Q: The target is a DUF732 domain-containing protein: MLKTSLACLSTSLVLCSLTPAYAQEFDTVLQELLTPEELQIHQQVGSQQAQQLGQNACNALAAGSSVEDFATEVAESLAQENLPQAQLQARGLYSGKVIAVGVALFCPDRFSQLQGL

The starting binder is a nanobody, numbered sequentially along its chain: QVQLQESGGGLVQPGGSLRLSCTASESLLSMVMVGWYRQISGKERELVARISSSGSIIDYSDSVKGRFTITRDNTKNTVYLQMNSLKRGDTAVYYCNAFHLSRDTIEEIWGQGTQVTVSS

Co-folded model of the target and the binder:
Amino acid sequence: MLKTSLACLSTSLVLCSLTPAYAQEFDTVLQELLTPEELQIHQQVGSQQAQQLGQNACNALAAGSSVEDFATEVAESLAQENLPQAQLQARGLYSGKVIAVGVALFCPDRFSQLQGL
Amino acid sequence: QVQLQESGGGLVQPGGSLRLSCTASESLLSMVMVGWYRQISGKERELVARISSSGSIIDYSDSVKGRFTITRDNTKNTVYLQMNSLKRGDTAVYYCNAFHLSRDTIEEIWGQGTQVTVSS
């Protein structure tokens, strides 16, 4: 039988579903790391989007993307417009935490690829 | 600094049992995921078993399912790996691993490893 609970098809960006236990654990851990400002960002992003971004981090690391480039793309995808420096910083920090929690829970063997952050 | 201390390794005959312990220097409640990896000589480290802080996630590699059991005791800040029906292929250095929430970061912590040798 298949050994993984996730099925990812390779022709384009693919949504992978999480089991309820993994989704809940991701949400709990992420919220414990966030500052009050980052929690406000998380409330706007939503748990499903954050979980998807965490899974996408694992896929990007598997494809050889740099963690800095991916983190920047995630922060920009969460922003709708050009923002003041402080707001961009907070979204960047939030994105970094989403990536770190996602890799730790979903693809822990790749956590060392986050070094230098 | 958080430290992980493994114990319980040793020499055992095929079919035997061992229990590994991993004790954290801080509360297990701050450890997102605690697990055991092993490194068979000449190979990369591989997951053996892991358990989340809540206990809601427990994963085993296929090679150990039904033979190994991971448990946690938060009052002793210790995670256990009960290894039954040991085989020669289980010979490896076993490492405790955790993801620790530290302030507003998450960090990976490894123990020093404990040798398990299955031999007659």

A: All structures and binding effects described here come from computer prediction, not laboratory measurement.

Q: The first trial puts tryptophan in place of Arg50 and isoleucine in place of Asp59, in the binder's CDR2 loop. Is that a predicted upgrade or downgrade for binding?

A: A large downgrade. In the parent, meaning the best design so far, both residues hydrogen-bond to target Tyr22, and Arg50 rests against target Pro108. The variant cannot be placed reliably. Lost bonds or tryptophan's bulk could be responsible.

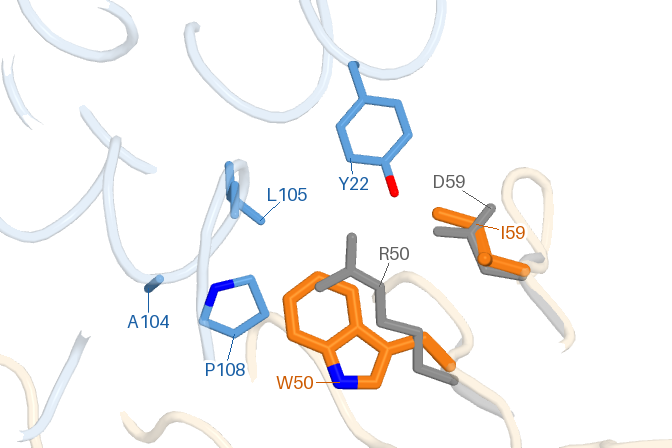
Trp50 and Ile59 overlaid on the parent's pose near target Tyr22 and Pro108, with old side chains gray, new ones orange and target residues blue. Dashes in these pictures mark polar contacts in a single prediction; a bond that most other predictions lack is treated as absent in the text.

Q: Do isoleucine in place of Ser52 in CDR2 and aspartate in place of Glu108 in CDR3 make a better binder?

A: No, a worse one is predicted. Ile52 stays against target Glu25 and adds Leu105, while Asp108 still meets target Phe111. These contacts do not explain the decline.

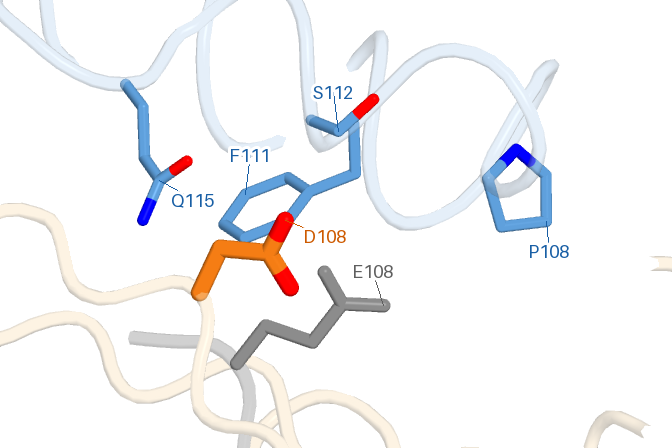
Aspartate in place of Glu108, near target Pro108 and Phe111.

Q: Is serine in place of Arg50 predicted to strengthen or weaken binding?

A: To weaken it. Serine loses arginine's contacts with target Tyr22 and Pro108. Hydrogen bonds from binder Ser53 to target Glu25 and binder Asp59 to target Tyr22 also disappear, suggesting that arginine helps position CDR2 in this parent.

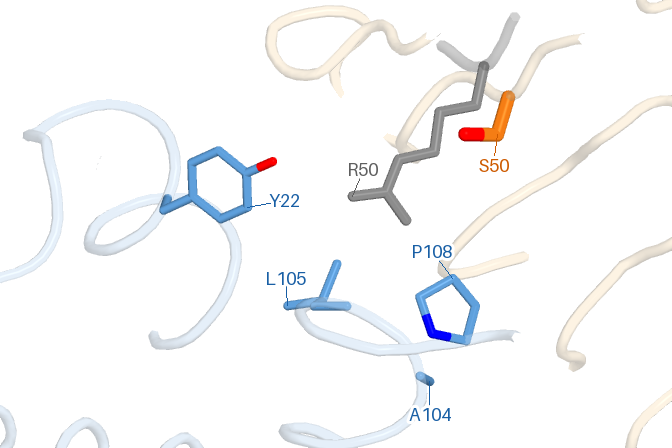
Serine in place of Arg50, near target Tyr22 and Pro108.

Q: What about isoleucine in place of Val32 in CDR1, with valine in place of Phe99 and proline in place of Leu101 in CDR3: upgrade or downgrade?

A: A predicted downgrade. Ile32 keeps target Val29 and Leu105. Val99 retains target Phe111 but loses Ala104 and Pro108, and Pro101 retains target Leu33 but loses Glu32. The smaller CDR3 side chains may cover too little surface.

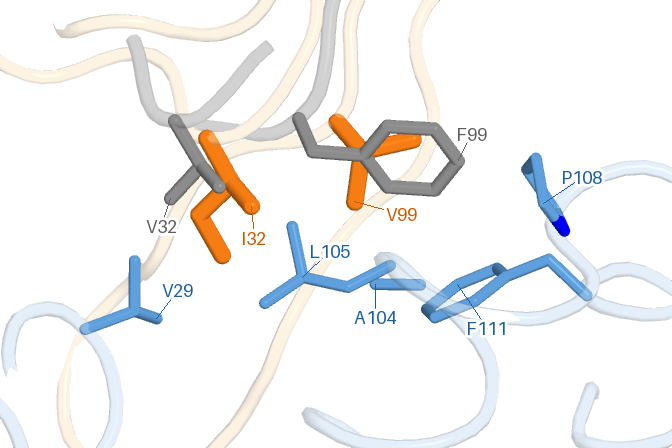
Replacements Ile32 and Val99, near target Val29, Leu105 and Phe111.

Q: Does glycine in place of Ser56 in CDR2 improve the binder?

A: No, predicted binding is about the same, so the parent stays. Serine only grazes target Ala21 and Glu25, and glycine still grazes Ala21, so there is probably little to lose.

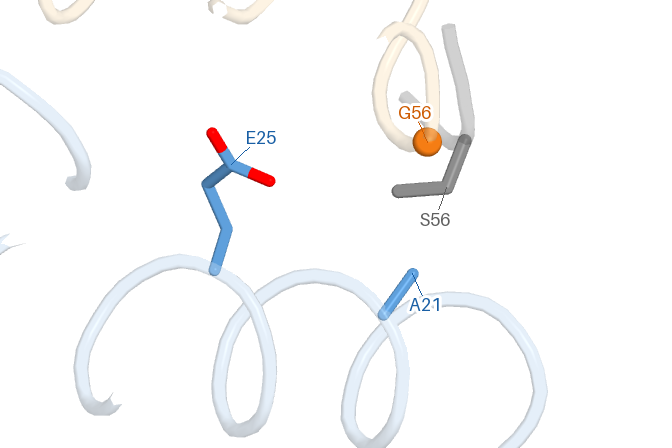
Glycine in place of Ser56, near target Ala21 and Glu25.

Q: Are proline in place of Ile106 and isoleucine in place of Glu108, both in CDR3, expected to strengthen or weaken binding?

A: To weaken it greatly. Both original residues lie against target Phe111, and Ile106 also meets target Ala100. No dependable bound arrangement emerges for the variant. Proline restricts the backbone and may distort the loop, though its effect is not isolated.

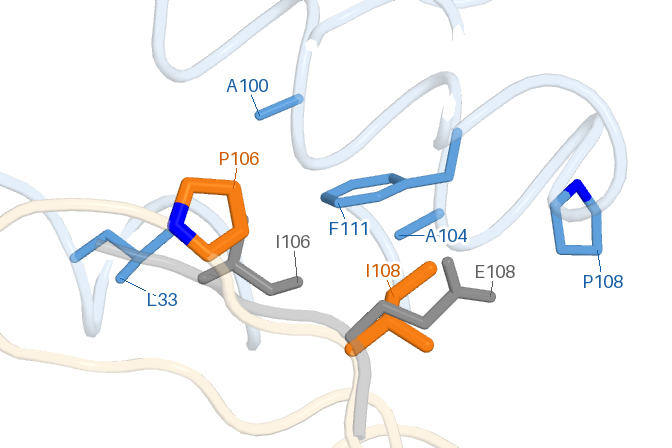
Replacements Pro106 and Ile108 overlaid on the parent's pose, near target Ala100 and Phe111.

Q: Is tyrosine in place of Ser52, with lysine in place of Arg103 in CDR3, an upgrade or a downgrade?

A: Neither; a predicted sideways move, and it is not kept. Tyr52 retains target Glu25, adds Tyr22 and Leu105, and hydrogen-bonds to the latter's backbone. Lys103, like arginine, only brushes target Leu33. Extra contacts need not bring improvement.

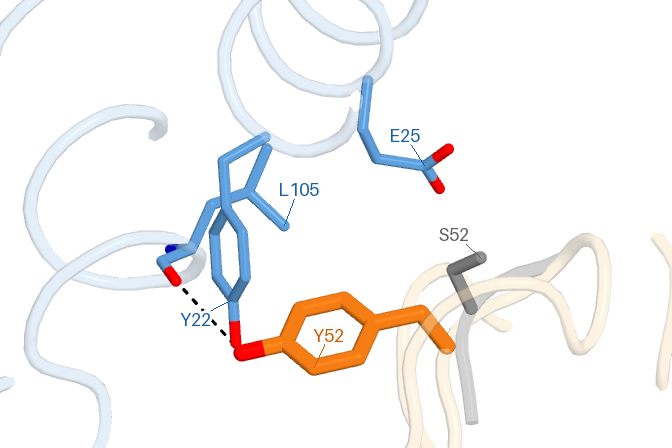
Tyrosine in place of Ser52, near target Tyr22, Glu25 and Leu105.

Q: Do arginine in place of Val32, tyrosine in place of Ser53 and valine in place of Phe99 make a better binder?

A: No, a worse one, as modelled. Arg32 gains a salt bridge to target Glu32 but loses Leu105. Tyr53 gives up serine's hydrogen bond to target Glu25, and Val99 holds only target Ala104. The losses apparently outweigh the new charge pair.

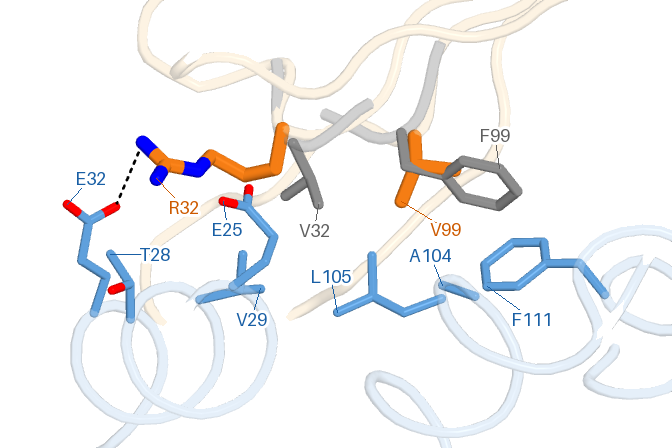
Replacements Arg32 and Val99, near target Glu32, Ala104 and Leu105.

Q: Is histidine in place of Phe99 predicted to strengthen or weaken binding?

A: To strengthen it greatly, and this becomes the parent. The smaller, more polar ring keeps target Pro108 and Phe111 but leaves Ala104. Binder Met33 now meets target Pro108, and binder Arg103 hydrogen-bonds to the backbone of target Leu33, while hydrogen bonds to target Tyr22 and Asp109 vanish. The benefit may come from the surrounding interface settling differently.

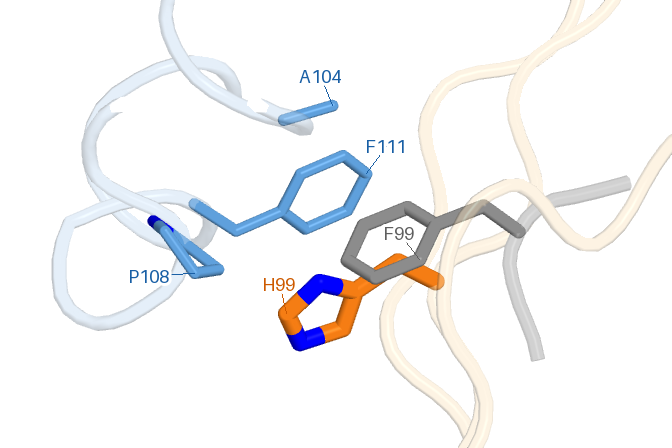
Histidine in place of Phe99, near target Ala104, Pro108 and Phe111.

Q: Is methionine in place of His99 an upgrade or a downgrade?

A: Neither in the prediction, so histidine stays. Methionine keeps target Pro108 and Phe111 and regains Ala104, while binder Met33 loses target Pro108. A ring seems unnecessary at this position.

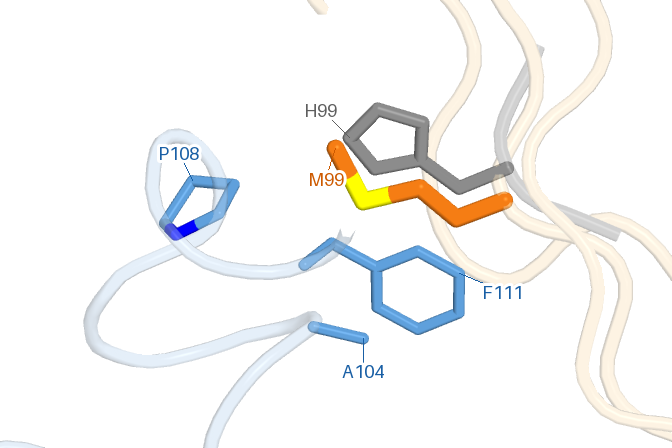
Methionine in place of His99, near target Ala104, Pro108 and Phe111.

Q: Do tyrosine in place of His99 and asparagine in place of Leu101 improve the binder?

A: No, it is predicted to be far worse. Tyr99 keeps histidine's contacts and hydrogen-bonds to the backbone of target Pro108. But where leucine nestles against target Leu33, Ala100 and Val101, polar Asn101 only skims the surface, and the binder shifts. Lost hydrophobic packing, tyrosine's bulk or both may be the cause.

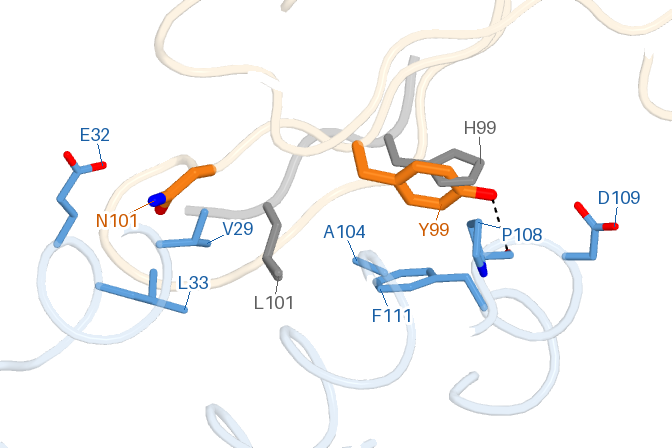
Replacements Tyr99 and Asn101, near target Leu33, Pro108 and Phe111.

Q: Take arginine in place of Ser53, plus arginine in place of His100 and tyrosine in place of Ser102 in CDR3. Is predicted binding stronger or weaker?

A: Stronger, and all three carry forward. The binder repositions, and Arg53 keeps its backbone hydrogen bond to target Glu25 while adding a salt bridge to Glu32. Arg100 and Tyr102 have no lasting contact, where their predecessors brushed target Phe111 and Leu33. The charge pairing is a plausible cause, but is not tested alone.

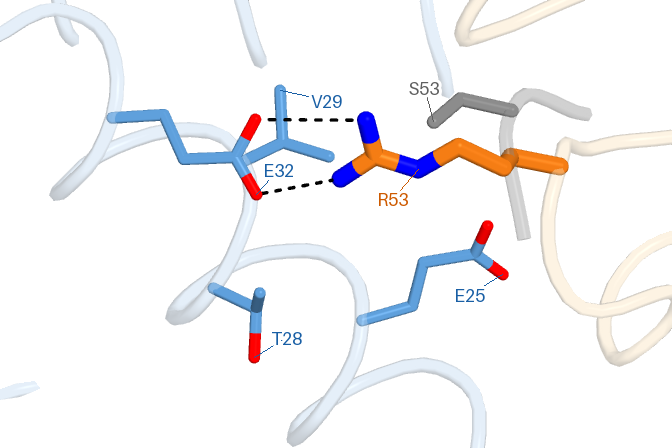
Arginine in place of Ser53, near target Glu25 and Glu32.

Q: Is histidine in place of Gly55 in CDR2, with leucine in place of Ile106, an upgrade or a downgrade?

A: A computed downgrade. His55 loses glycine's faint contact with target Glu25. Leu106 keeps target Leu33, Val101 and Phe111 but loses Ala100 and Ala104, so isoleucine's branching may fit this nonpolar patch better.

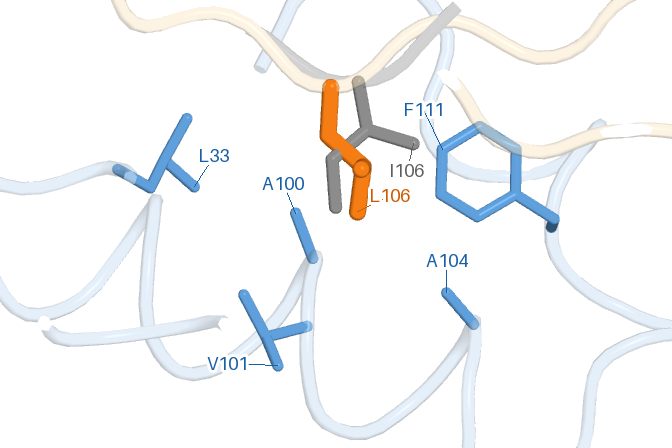
Leucine in place of Ile106, near target Leu33, Ala100, Ala104 and Phe111.

Q: Do glycine in place of Arg53 and glutamate in place of Ile57, both in CDR2, make a better binder?

A: No, a far worse one is predicted, with no trustworthy placement on the target. Glycine cannot form the salt bridge to target Glu32, and glutamate puts a charge where isoleucine meets target Tyr22, Leu105 and Phe106. Either could be costly.

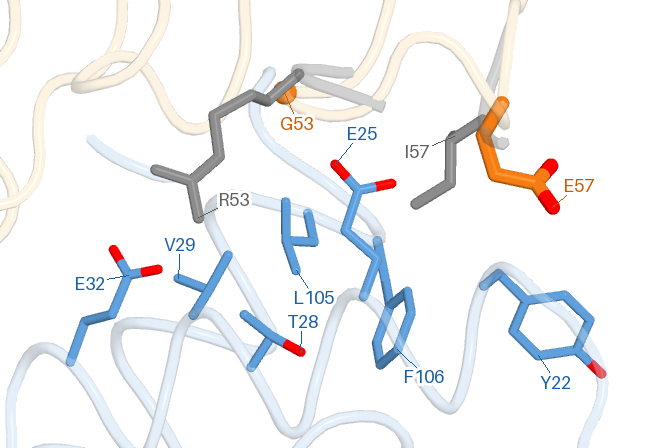
Replacements Gly53 and Glu57 overlaid on the parent's pose, near target Glu32, Leu105 and Phe106.

Q: Are glycine in place of Arg50 and leucine in place of His99 predicted to strengthen or weaken binding?

A: To strengthen it, giving a new parent. Gly50 gives up contact with target Pro108 and a salt bridge to Asp109, which binder Leu47 now touches. Leu99 covers target Ala104, Pro108 and Phe111, as histidine does in the outgoing parent. Leucine may suit that nonpolar patch better, or glycine may make room; the trial cannot separate them.

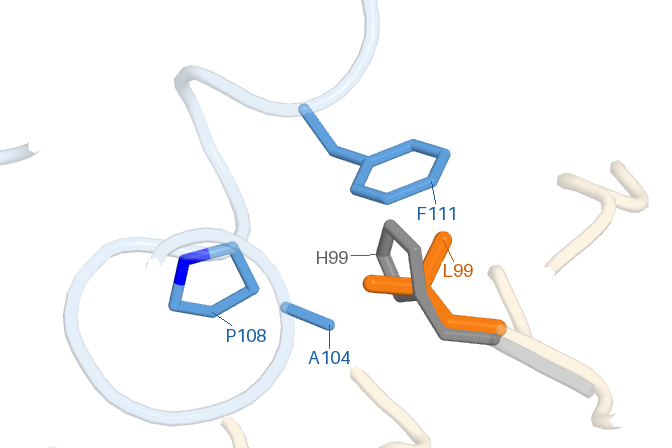
Leucine in place of His99, near target Ala104, Pro108 and Phe111.

Q: Is asparagine in place of Ser52, with arginine in place of Asp104 and valine in place of Thr105 in CDR3, an upgrade or a downgrade?

A: A large predicted downgrade. Asn52 still hydrogen-bonds to target Glu25, Arg104 sits more firmly against target Leu33, and Val105 remains peripheral. However, the binder shifts, and its Arg53 and Ser54 lose their hydrogen bonds to target Glu25, which may explain the drop.

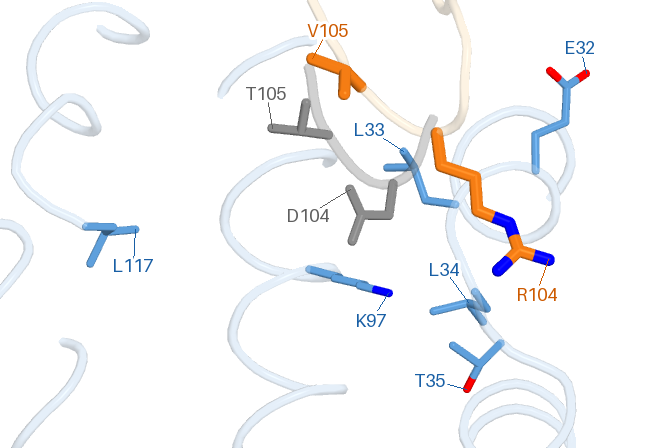
Replacements Arg104 and Val105, near target Leu33 and Lys97.

Q: Which design is best overall?

A: The one carrying Gly50, Arg53, Leu99, Arg100 and Tyr102, predicted to bind far better than the start: QVQLQESGGGLVQPGGSLRLSCTASESLLSMVMVGWYRQISGKERELVAGISRSGSIIDYSDSVKGRFTITRDNTKNTVYLQMNSLKRGDTAVYYCNALRLYRDTIEEIWGQGTQVTVSS

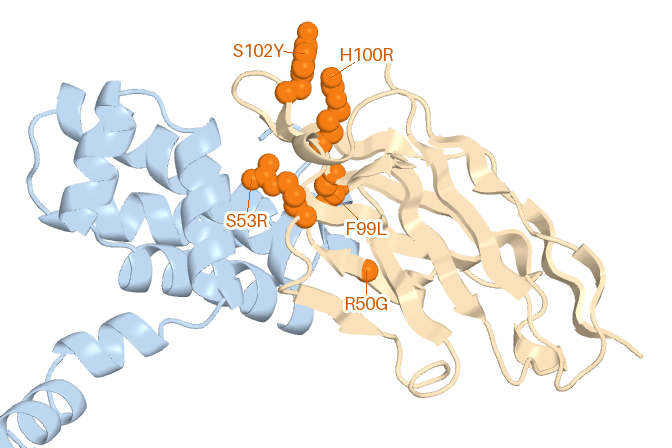
The final complex, with the target pale blue, the binder pale orange and side chains that differ from the start as orange spheres.

Q: What does this target want from a binder?

A: The predictions favor a polar CDR2 facing the target's acidic residues: serines at 52, 54 and 56 hydrogen-bonding to target Glu25, and Arg53 pairing with target Glu32.

Elsewhere they favor hydrophobic coverage. Binder Val32, Met33 and Ile57 surround target Leu105, binder Leu101 meets target Val29, and binder Ile106 spans target Leu33, Ala100, Val101 and Phe111. At binder position 99, a medium-sized side chain fares best against target Pro108 and Phe111: histidine, methionine or, alongside Gly50, leucine. Position 50 appears to depend on context, since shrinking it hurts the starting design yet features in the best.

They disfavor variants with a charge at binder position 32 or 57, proline at 101 or 106, asparagine at 101, or disrupted bonding to target Glu25, although these warnings come mostly from combined replacements.